Editing a Minibinder Against a Spider Lipocalin-Family Protein

The target was the lipocalin/cytosolic fatty-acid binding domain-containing protein of Trichonephila clavata.

Target sequence: MNTFVKDLDFERYSGKWYVVAQNKYHFMKAVKCQRVTYTPKGIGMAYSYNISKEDENDYPEMNGTIKTEGRNRGEFVIRLNHLPWSRIHYRVMHTDYKSVAVEYTCIDGAISPLATISILLRHKIQWQRLDHGIAPYNLTSLLTPELRKFVKLIKHTECTNEEE

Starting binder sequence: NIKKTLEELLEEVKKKIEEAKDDEEKRKLLERLYNYIDRVIETYKAGKLSNNEAEILIYKFESAIENITQ

Here is the predicted structure of the unmutated complex.
Amino acid sequence: MNTFVKDLDFERYSGKWYVVAQNKYHFMKAVKCQRVTYTPKGIGMAYSYNISKEDENDYPEMNGTIKTEGRNRGEFVIRLNHLPWSRIHYRVMHTDYKSVAVEYTCIDGAISPLATISILLRHKIQWQRLDHGIAPYNLTSLLTPELRKFVKLIKHTECTNEEE
Amino acid sequence: NIKKTLEELLEEVKKKIEEAKDDEEKRKLLERLYNYIDRVIETYKAGKLSNNEAEILIYKFESAIENITQ
Repeated sequence: MNTFVKDLDFERYSGKWYVVAQNKYHFMKAVKCQRVTYTPKGIGMAYSYNISKEDENDYPEMNGTIKTEGRNRGEFVIRLNHLPWSRIHYRVMHTDYKSVAVEYTCIDGAISPLATISILLRHKIQWQRLDHGIAPYNLTSLLTPELRKFVKLIKHTECTNEEE
Repeated sequence: NIKKTLEELLEEVKKKIEEAKDDEEKRKLLERLYNYIDRVIETYKAGKLSNNEAEILIYKFESAIENITQ
């Protein structure tokens, strides 16, 4: 997990991404239609994360900012608006800006099991199998067989309240 | 209900810290998790964290406890 984009272009990376796969813990059954919108803002990006909950009309949103707070290029910190004391380490492991991205996040001071690997697409696509979904994007070497054991698909059917 | 769940998680971590007295690395990781959850509880009780945000964090905490201790 040491490879990541050093010179992320915020303008090209901005806009909407759909989270189609993510390492799953046993609680993930209730979360679907994960999407994130990045907007360039100063030396970083504004962060807006949205989900839909199955069988509910509740559409949770979490907002924050992404900025460098260190000296290393490509290493950023997410700060959530309502948890300003919390720092979440953030890196883009891979992207072509126009179709796919792989992201790493980890809560500061936390352990590696709290780390999250997310696969994002520009277009909302419901994958049926992880190995078939990642092959066209040349992610097979980045997502080793051992890592794939923990990465599960995110449901993107019947996603209400989505906007452009 | 969310407050009760967060407090139960905090107590579970406290018990796991005591059980990990002979494993310094595990104990340190659990202590960091304890402090983070404790501060989330304070933020929630102050009315500064939505129920939906807290729910997301609860899911993350449950997984962290399981991964550290198993």

All structures and binding effects described here were predicted by computation, and none was measured.

The first variant changed binder leucine 49 to tyrosine and serine 63 to asparagine. Leu49, in a loop, had rested against target Leu83, and Ser63, in helix 3, against target Tyr25. Predicted affinity decreased, and the starting design remained the current lead. The model could not place the variant reliably. Both replacements were larger and may have crowded their neighbors.

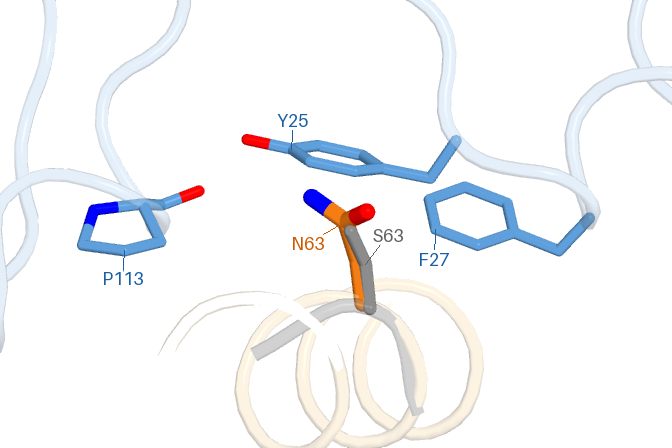
Serine 63 to asparagine, overlaid on the earlier design's pose near target Tyr25, Phe27 and Pro113, with the old side chain gray, the new one orange and target residues blue. These views use one predicted model apiece and draw its polar contacts as dashes; a bond that most other predictions lack is treated as absent in the text.

The second variant changed threonine 43 to tryptophan in binder helix 2. The threonine had touched target Leu83 and hydrogen-bonded to target Trp85. This variant was inferior by the score, and its binding position was uncertain. A bulky indole probably could not reproduce the close fit and hydrogen bond of a small hydroxyl side chain.

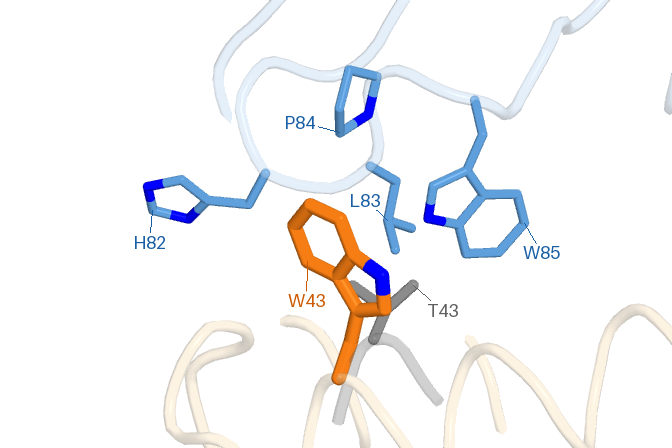
Threonine 43 to tryptophan, with target His82, Leu83, Pro84 and Trp85.

Next, binder arginine 39 to phenylalanine was paired with isoleucine 68 to leucine. Arg39 had lain against target Trp85, while Ile68 had no steady partner. By the model, the pair made binding less likely, and no dependable arrangement emerged. Arginine can lay its long chain and positive charge over an indole ring, an interaction that phenylalanine may have failed to replace.

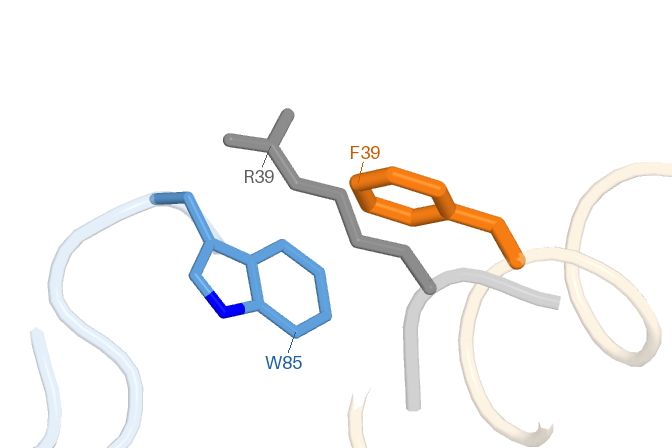
Arginine 39 to phenylalanine, with target Trp85.

Another variant combined binder arginine 32 to leucine with tyrosine 59 to glutamate. Arg32, in helix 2, had contacted target Gly109, and Tyr59, in helix 3, target Phe27. Predicted affinity fell, and the placement was again unreliable. Putting a carboxylate beside a nonpolar ring was a plausible cost, although the leucine could also have contributed.

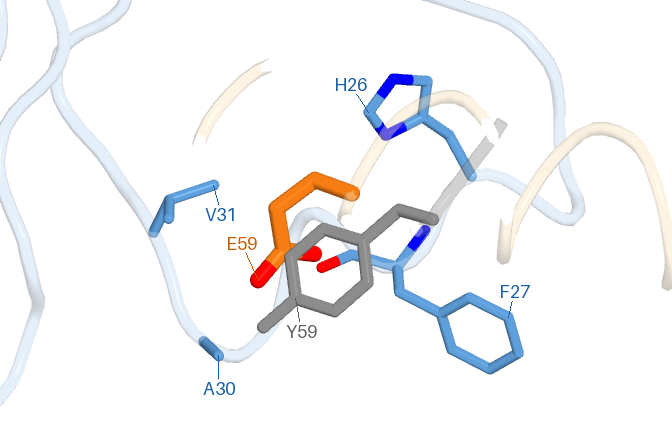
Binder tyrosine 59 to glutamate, with target His26, Phe27, Ala30 and Val31.

Binder leucine 33 to glutamine was then tested with glutamate 66 to methionine. Leu33 had made no consistent target contact, whereas Glu66 had hydrogen-bonded to target His26. The score rated this variant inferior, and the model settled on no clear complex. Methionine could not be expected to keep that bond, and glutamine may have disturbed the binder's own packing.

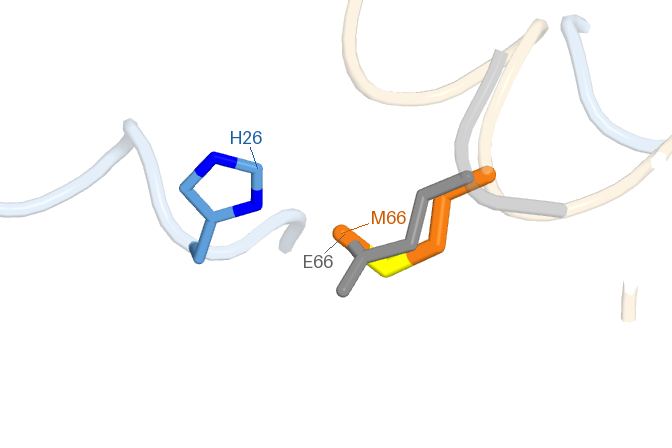
Glutamate 66 to methionine, overlaid on the earlier design's pose near target His26.

The sixth variant joined binder arginine 39 to valine with tyrosine 59 to glutamate, replacing the residues that met target Trp85 and Phe27, respectively. It was less likely to bind, by the model, and its position could not be trusted. Valine has a short reach and suits helices poorly. Both edited positions had appeared in earlier setbacks, but never alone, so the blame could not be assigned.

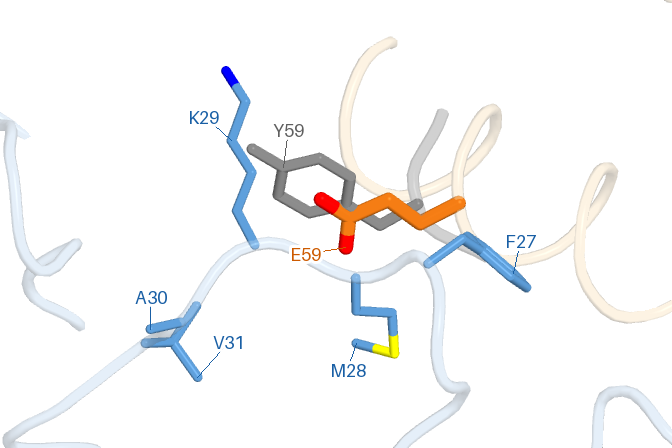
Binder tyrosine 59 to glutamate, with target Phe27, Met28, Lys29, Ala30 and Val31.

The next edits were binder tyrosine 36 to tryptophan and lysine 60 to histidine. Tyr36, in helix 2, had packed against target Trp85, Ser86 and Ile107 and hydrogen-bonded to Ser86. Lys60, in helix 3, had only grazed target Phe27 and Leu114. Predicted affinity increased, and this variant became the current lead. Trp36 kept the old packing, added target Ile88 and formed a hydrogen bond with Asp108 in place of Ser86. His60 hydrogen-bonded to target Tyr49. The larger ring probably filled a hydrophobic patch more completely while histidine supplied a polar anchor, though their shares could not be separated.

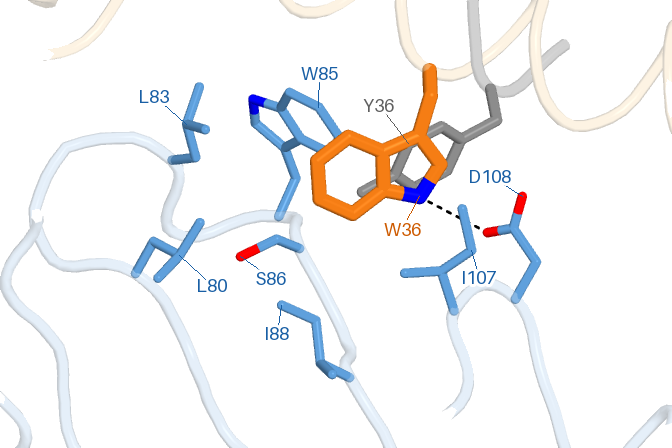
Tyrosine 36 to tryptophan, with target Leu80, Leu83, Trp85, Ser86, Ile88, Ile107 and Asp108.

On that background came binder arginine 32 to alanine, tyrosine 59 to leucine and asparagine 67 to isoleucine. In the current lead, Arg32 had skimmed target Asp108, Tyr59 had rested on Val31, and Asn67 had touched Tyr25. The combination was superior by the score, and all three edits were carried forward. Ala32 lay lightly against target Asp108, Gly109 and Ala110, Leu59 met Lys53, and Ile67 contacted Pro113 as well as Tyr25. Alanine may have made room for the target loop, and isoleucine offered a nonpolar face to the two rings. Unlike glutamate, leucine kept position 59 uncharged.

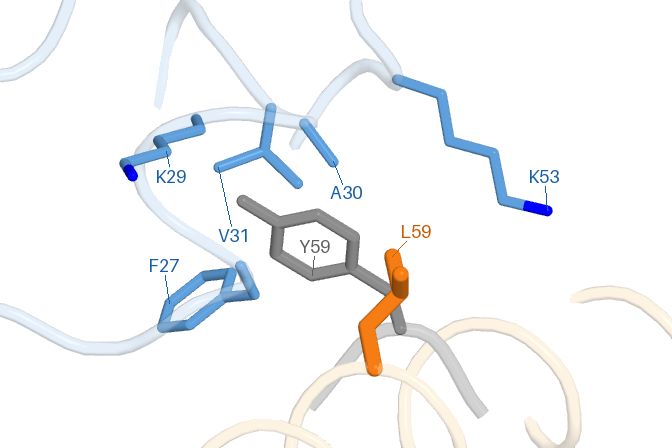
Binder tyrosine 59 to leucine, with target Phe27, Lys29, Ala30, Val31 and Lys53.

A single edit followed, leucine 29 to alanine in binder helix 2. The leucine had pressed against target Ala110, Pro113 and Leu114. By the model, binding became more likely, and the edit joined the current lead. Ala29 retained Pro113 and Leu114 but gave up Ala110. The contacts alone did not explain the gain, though a smaller side chain may have let the helix sit more comfortably against this loop.

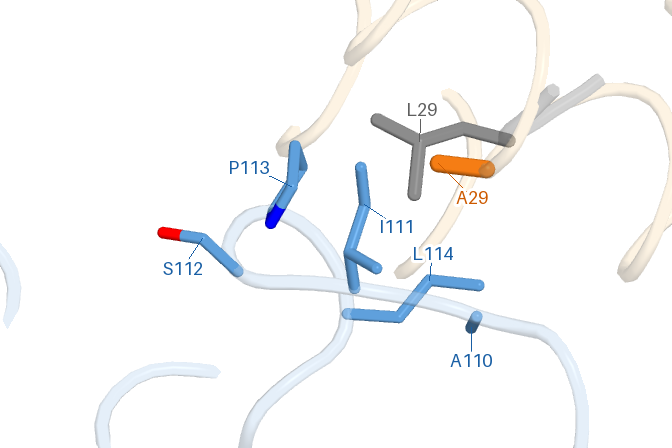
Leucine 29 to alanine, with target Ala110, Ile111, Ser112, Pro113 and Leu114.

The tenth variant changed binder serine 50 to proline and asparagine 52 to glycine, where the loop entered helix 3. Ser50 had lacked a stable target contact, and Asn52 had leaned on target Pro60. Predicted affinity rose, and both edits were kept. Pro50 packed against target His82, while Gly52 only brushed target Tyr59 and Pro60. Binder Leu59 left target Lys53, and binder Glu55 no longer sat close to the similarly charged target Glu56. A stiffer loop, extra room and reduced repulsion could each have helped.

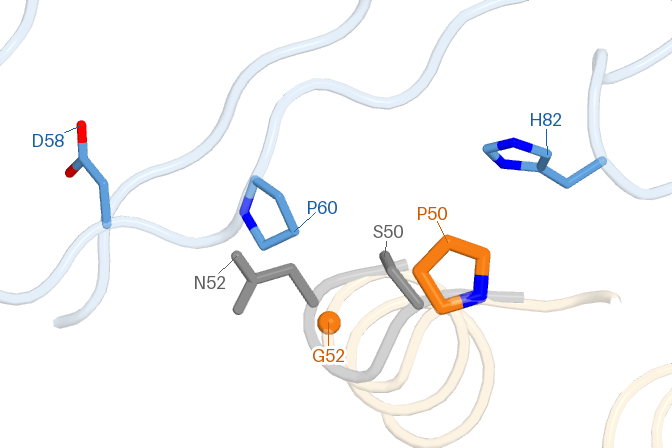
Asparagine 52 to glycine and serine 50 to proline, with target Asp58, Pro60 and His82.

Three edits in binder helix 3 came next: glycine 52 to leucine, histidine 60 to aspartate and serine 63 to phenylalanine. Gly52 had made those faint contacts, His60 had hydrogen-bonded to target Lys24 and Tyr49, and Ser63 had grazed target Lys24, Tyr25 and Phe27. The variant was inferior by the score and was set aside. Leu52 packed on target Pro60, and Phe63 on Asn23, Lys24 and His26. Asp60 formed a salt bridge with Lys24 and a hydrogen bond with Tyr25, but lost Tyr49. Binder Glu66 and Ile67 lost their contacts with target His26 and Lys24, and binder Glu55 again approached target Glu56. The added bulk may have shifted the helix at a cost that the new contacts did not repay.

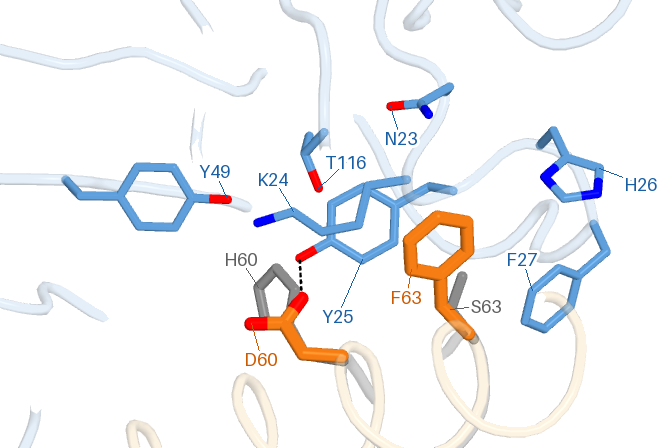
Serine 63 to phenylalanine and histidine 60 to aspartate, with target Asn23, Lys24, Tyr25, His26, Phe27, Tyr49 and Thr116.

Binder lysine 48 to glutamate reversed the charge of a loop residue that had scarcely reached target His82. Predicted affinity was essentially unchanged, and the edit was not adopted. Glu48 was just as marginal, although binder Glu66 lost contact with target His26. Charge at this peripheral position appeared to matter little.

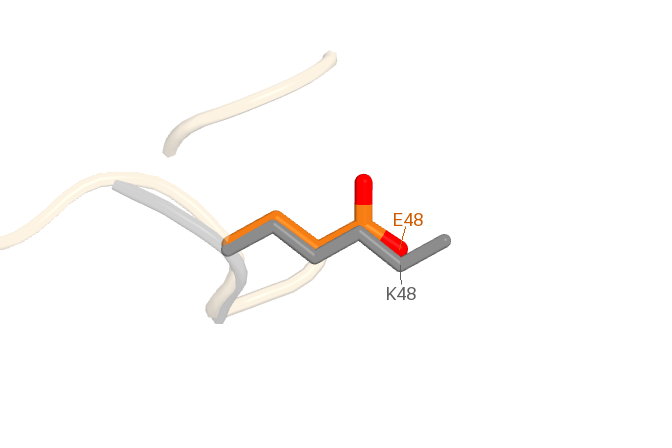
Lysine 48 to glutamate, with no target residue near enough to be drawn.

Binder tryptophan 36 to lysine was then combined with lysine 48 to serine. Trp36 had covered target Trp85, Ser86, Ile88 and Ile107, while Lys48 had only skirted His82. This variant was far less likely to bind, by the model. Lys36 held only Trp85, and Ser48 remained peripheral. Binder Ala29 exchanged target Pro113 for Ile111, and Ala32 left Gly109 and Ala110. Since position 48 had tolerated a charge reversal, the likelier cause was replacing a broad ring with a flexible, charged chain on a hydrophobic patch.

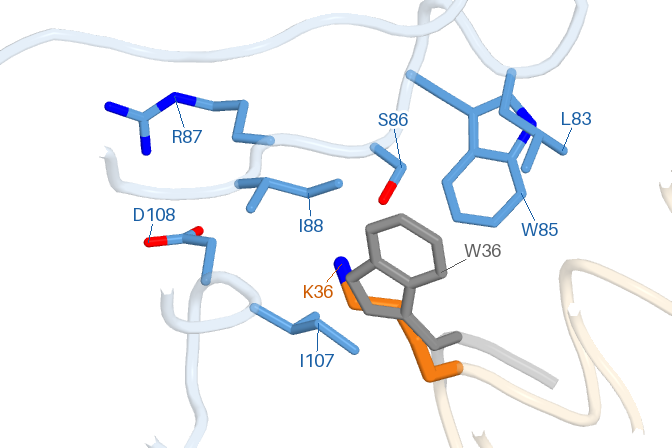
Tryptophan 36 to lysine, with target Leu83, Trp85, Ser86, Arg87, Ile88, Ile107 and Asp108.

A further variant carried binder lysine 28 to arginine and tryptophan 36 to histidine. Lys28, in helix 2, had lightly touched target Gly109, and Trp36 had occupied the patch just described. Predicted affinity decreased. Arg28 found no steady partner, and His36 kept target Trp85 and Ile107 but lost Ser86 and Ile88. Binder Ala29, Ala32 and Val40 also shed contacts. The smaller, more polar ring seemed to be only a partial substitute for the indole.

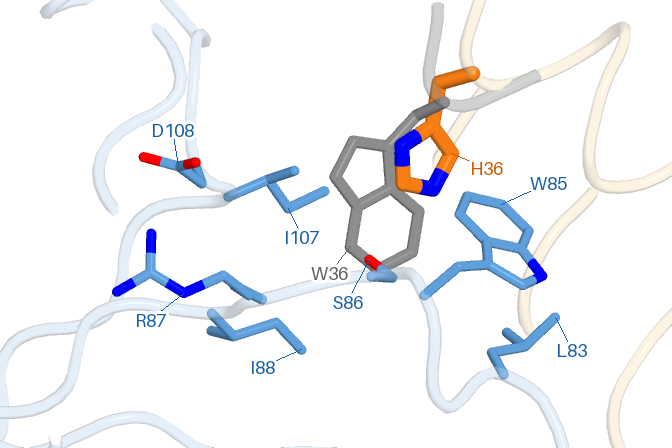
Tryptophan 36 to histidine, with target Leu83, Trp85, Ser86, Arg87, Ile88, Ile107 and Asp108.

Neighboring residues in binder helix 3 were edited next, glutamate 55 to glutamine and isoleucine 56 to alanine. Glu55 had rested on target Tyr59, and Ile56 had nestled among target Tyr49, Ile51, Tyr59 and Met62. By the score, the result was inferior. Gln55 preserved its contact, but Ala56 lost Tyr49 and hardly reached the others. An underfilled hydrophobic site was the most likely explanation.

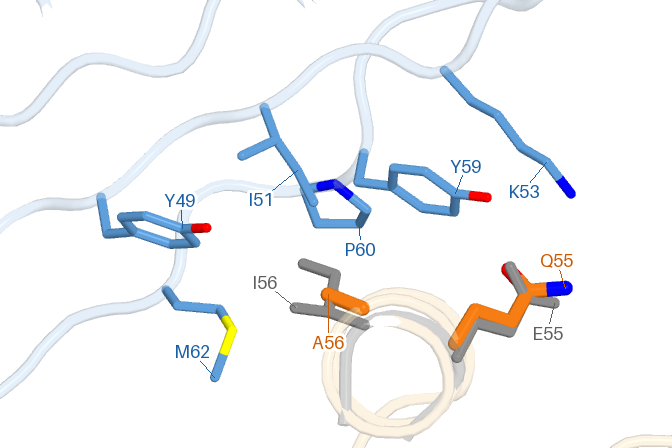
Isoleucine 56 to alanine and glutamate 55 to glutamine, with target Tyr49, Ile51, Lys53, Tyr59, Pro60 and Met62.

Binder lysine 28 to glutamate altered the residue that had just brushed target Gly109. By the model, binding was about as likely as before, and the current lead stood. Glu28 gained contact with target Ile111 to no evident benefit. This tolerance suggested that the earlier loss with arginine here had come mainly from the accompanying His36.

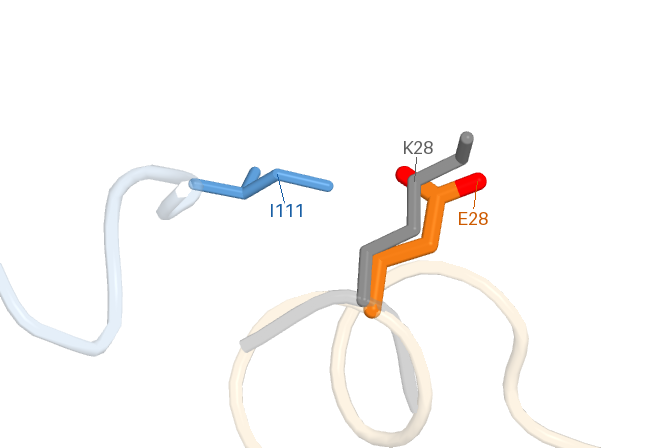
Lysine 28 to glutamate, with target Ile111.

Binder glutamate 55 to leucine was paired with serine 63 to phenylalanine. Glu55 had packed against target Tyr59, and Ser63 had lain loosely beside target Lys24, Tyr25 and Phe27. Predicted affinity dropped. Leu55 made only glancing contact with target Tyr59. Phe63 spread over target Lys24, Tyr25, Phe27 and Met28, but binder His60 lost its hydrogen bond to Lys24. Every variant that enlarged position 63 had fared worse, which suggested limited room, although none had tested it alone.

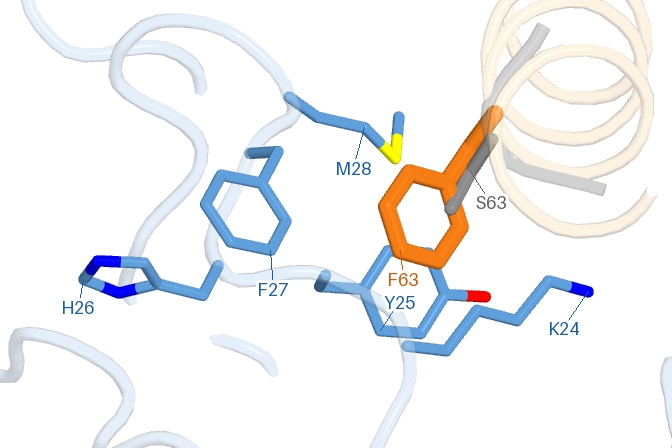
Serine 63 to phenylalanine, with target Lys24, Tyr25, His26, Phe27 and Met28.

The best design overall was the tenth variant, which carried Ala29, Ala32, Trp36, Pro50, Gly52, Leu59, His60 and Ile67. It was far superior to the starting design by the score, and its interface was predicted with confidence.

Final binder sequence: NIKKTLEELLEEVKKKIEEAKDDEEKRKALEALYNWIDRVIETYKAGKLPNGEAEILILHFESAIEIITQ

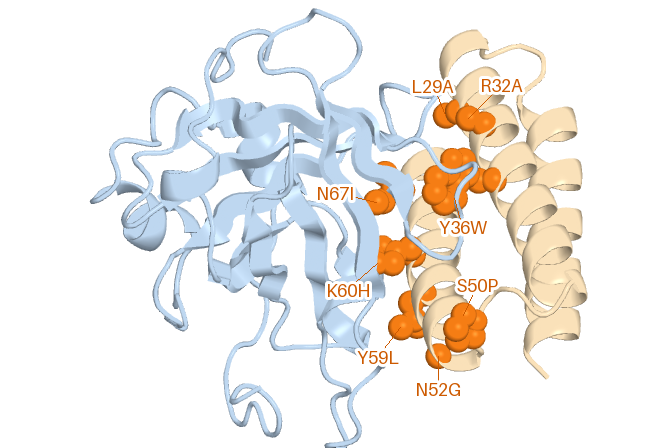
The final complex, with the target pale blue, the binder pale orange and side chains that differ from the start as orange spheres.

The predictions favored a binder that filled two hydrophobic sites. Position 36 called for a large aromatic side chain, best tryptophan among those tried, against target Trp85, Ser86, Ile88 and Ile107. Position 56 appeared to need a substantial aliphatic side chain among target Tyr49, Ile51, Tyr59 and Met62. Around these, binder Arg39, Val40, Thr43, Leu49 and Leu57 covered target Leu83 and Trp85, with Thr43 supplying a hydrogen bond. Binder Glu53 added a hydrogen bond to target His82, and His60 bonded to Lys24 and Tyr49.

Elsewhere, the model favored small residues at binder positions 29, 32, 52 and 63, proline at 50, and nonpolar residues at 59 and 67, although of these only Ala29 was tested alone. Charge reversal at 28 or 48 made little predicted difference. The predictions argued against tryptophan at 43, lysine or histidine at 36 and alanine at 56, and more tentatively against glutamate at 59, the loss of Arg39, and bulk at 63, even when that bulk created new contacts.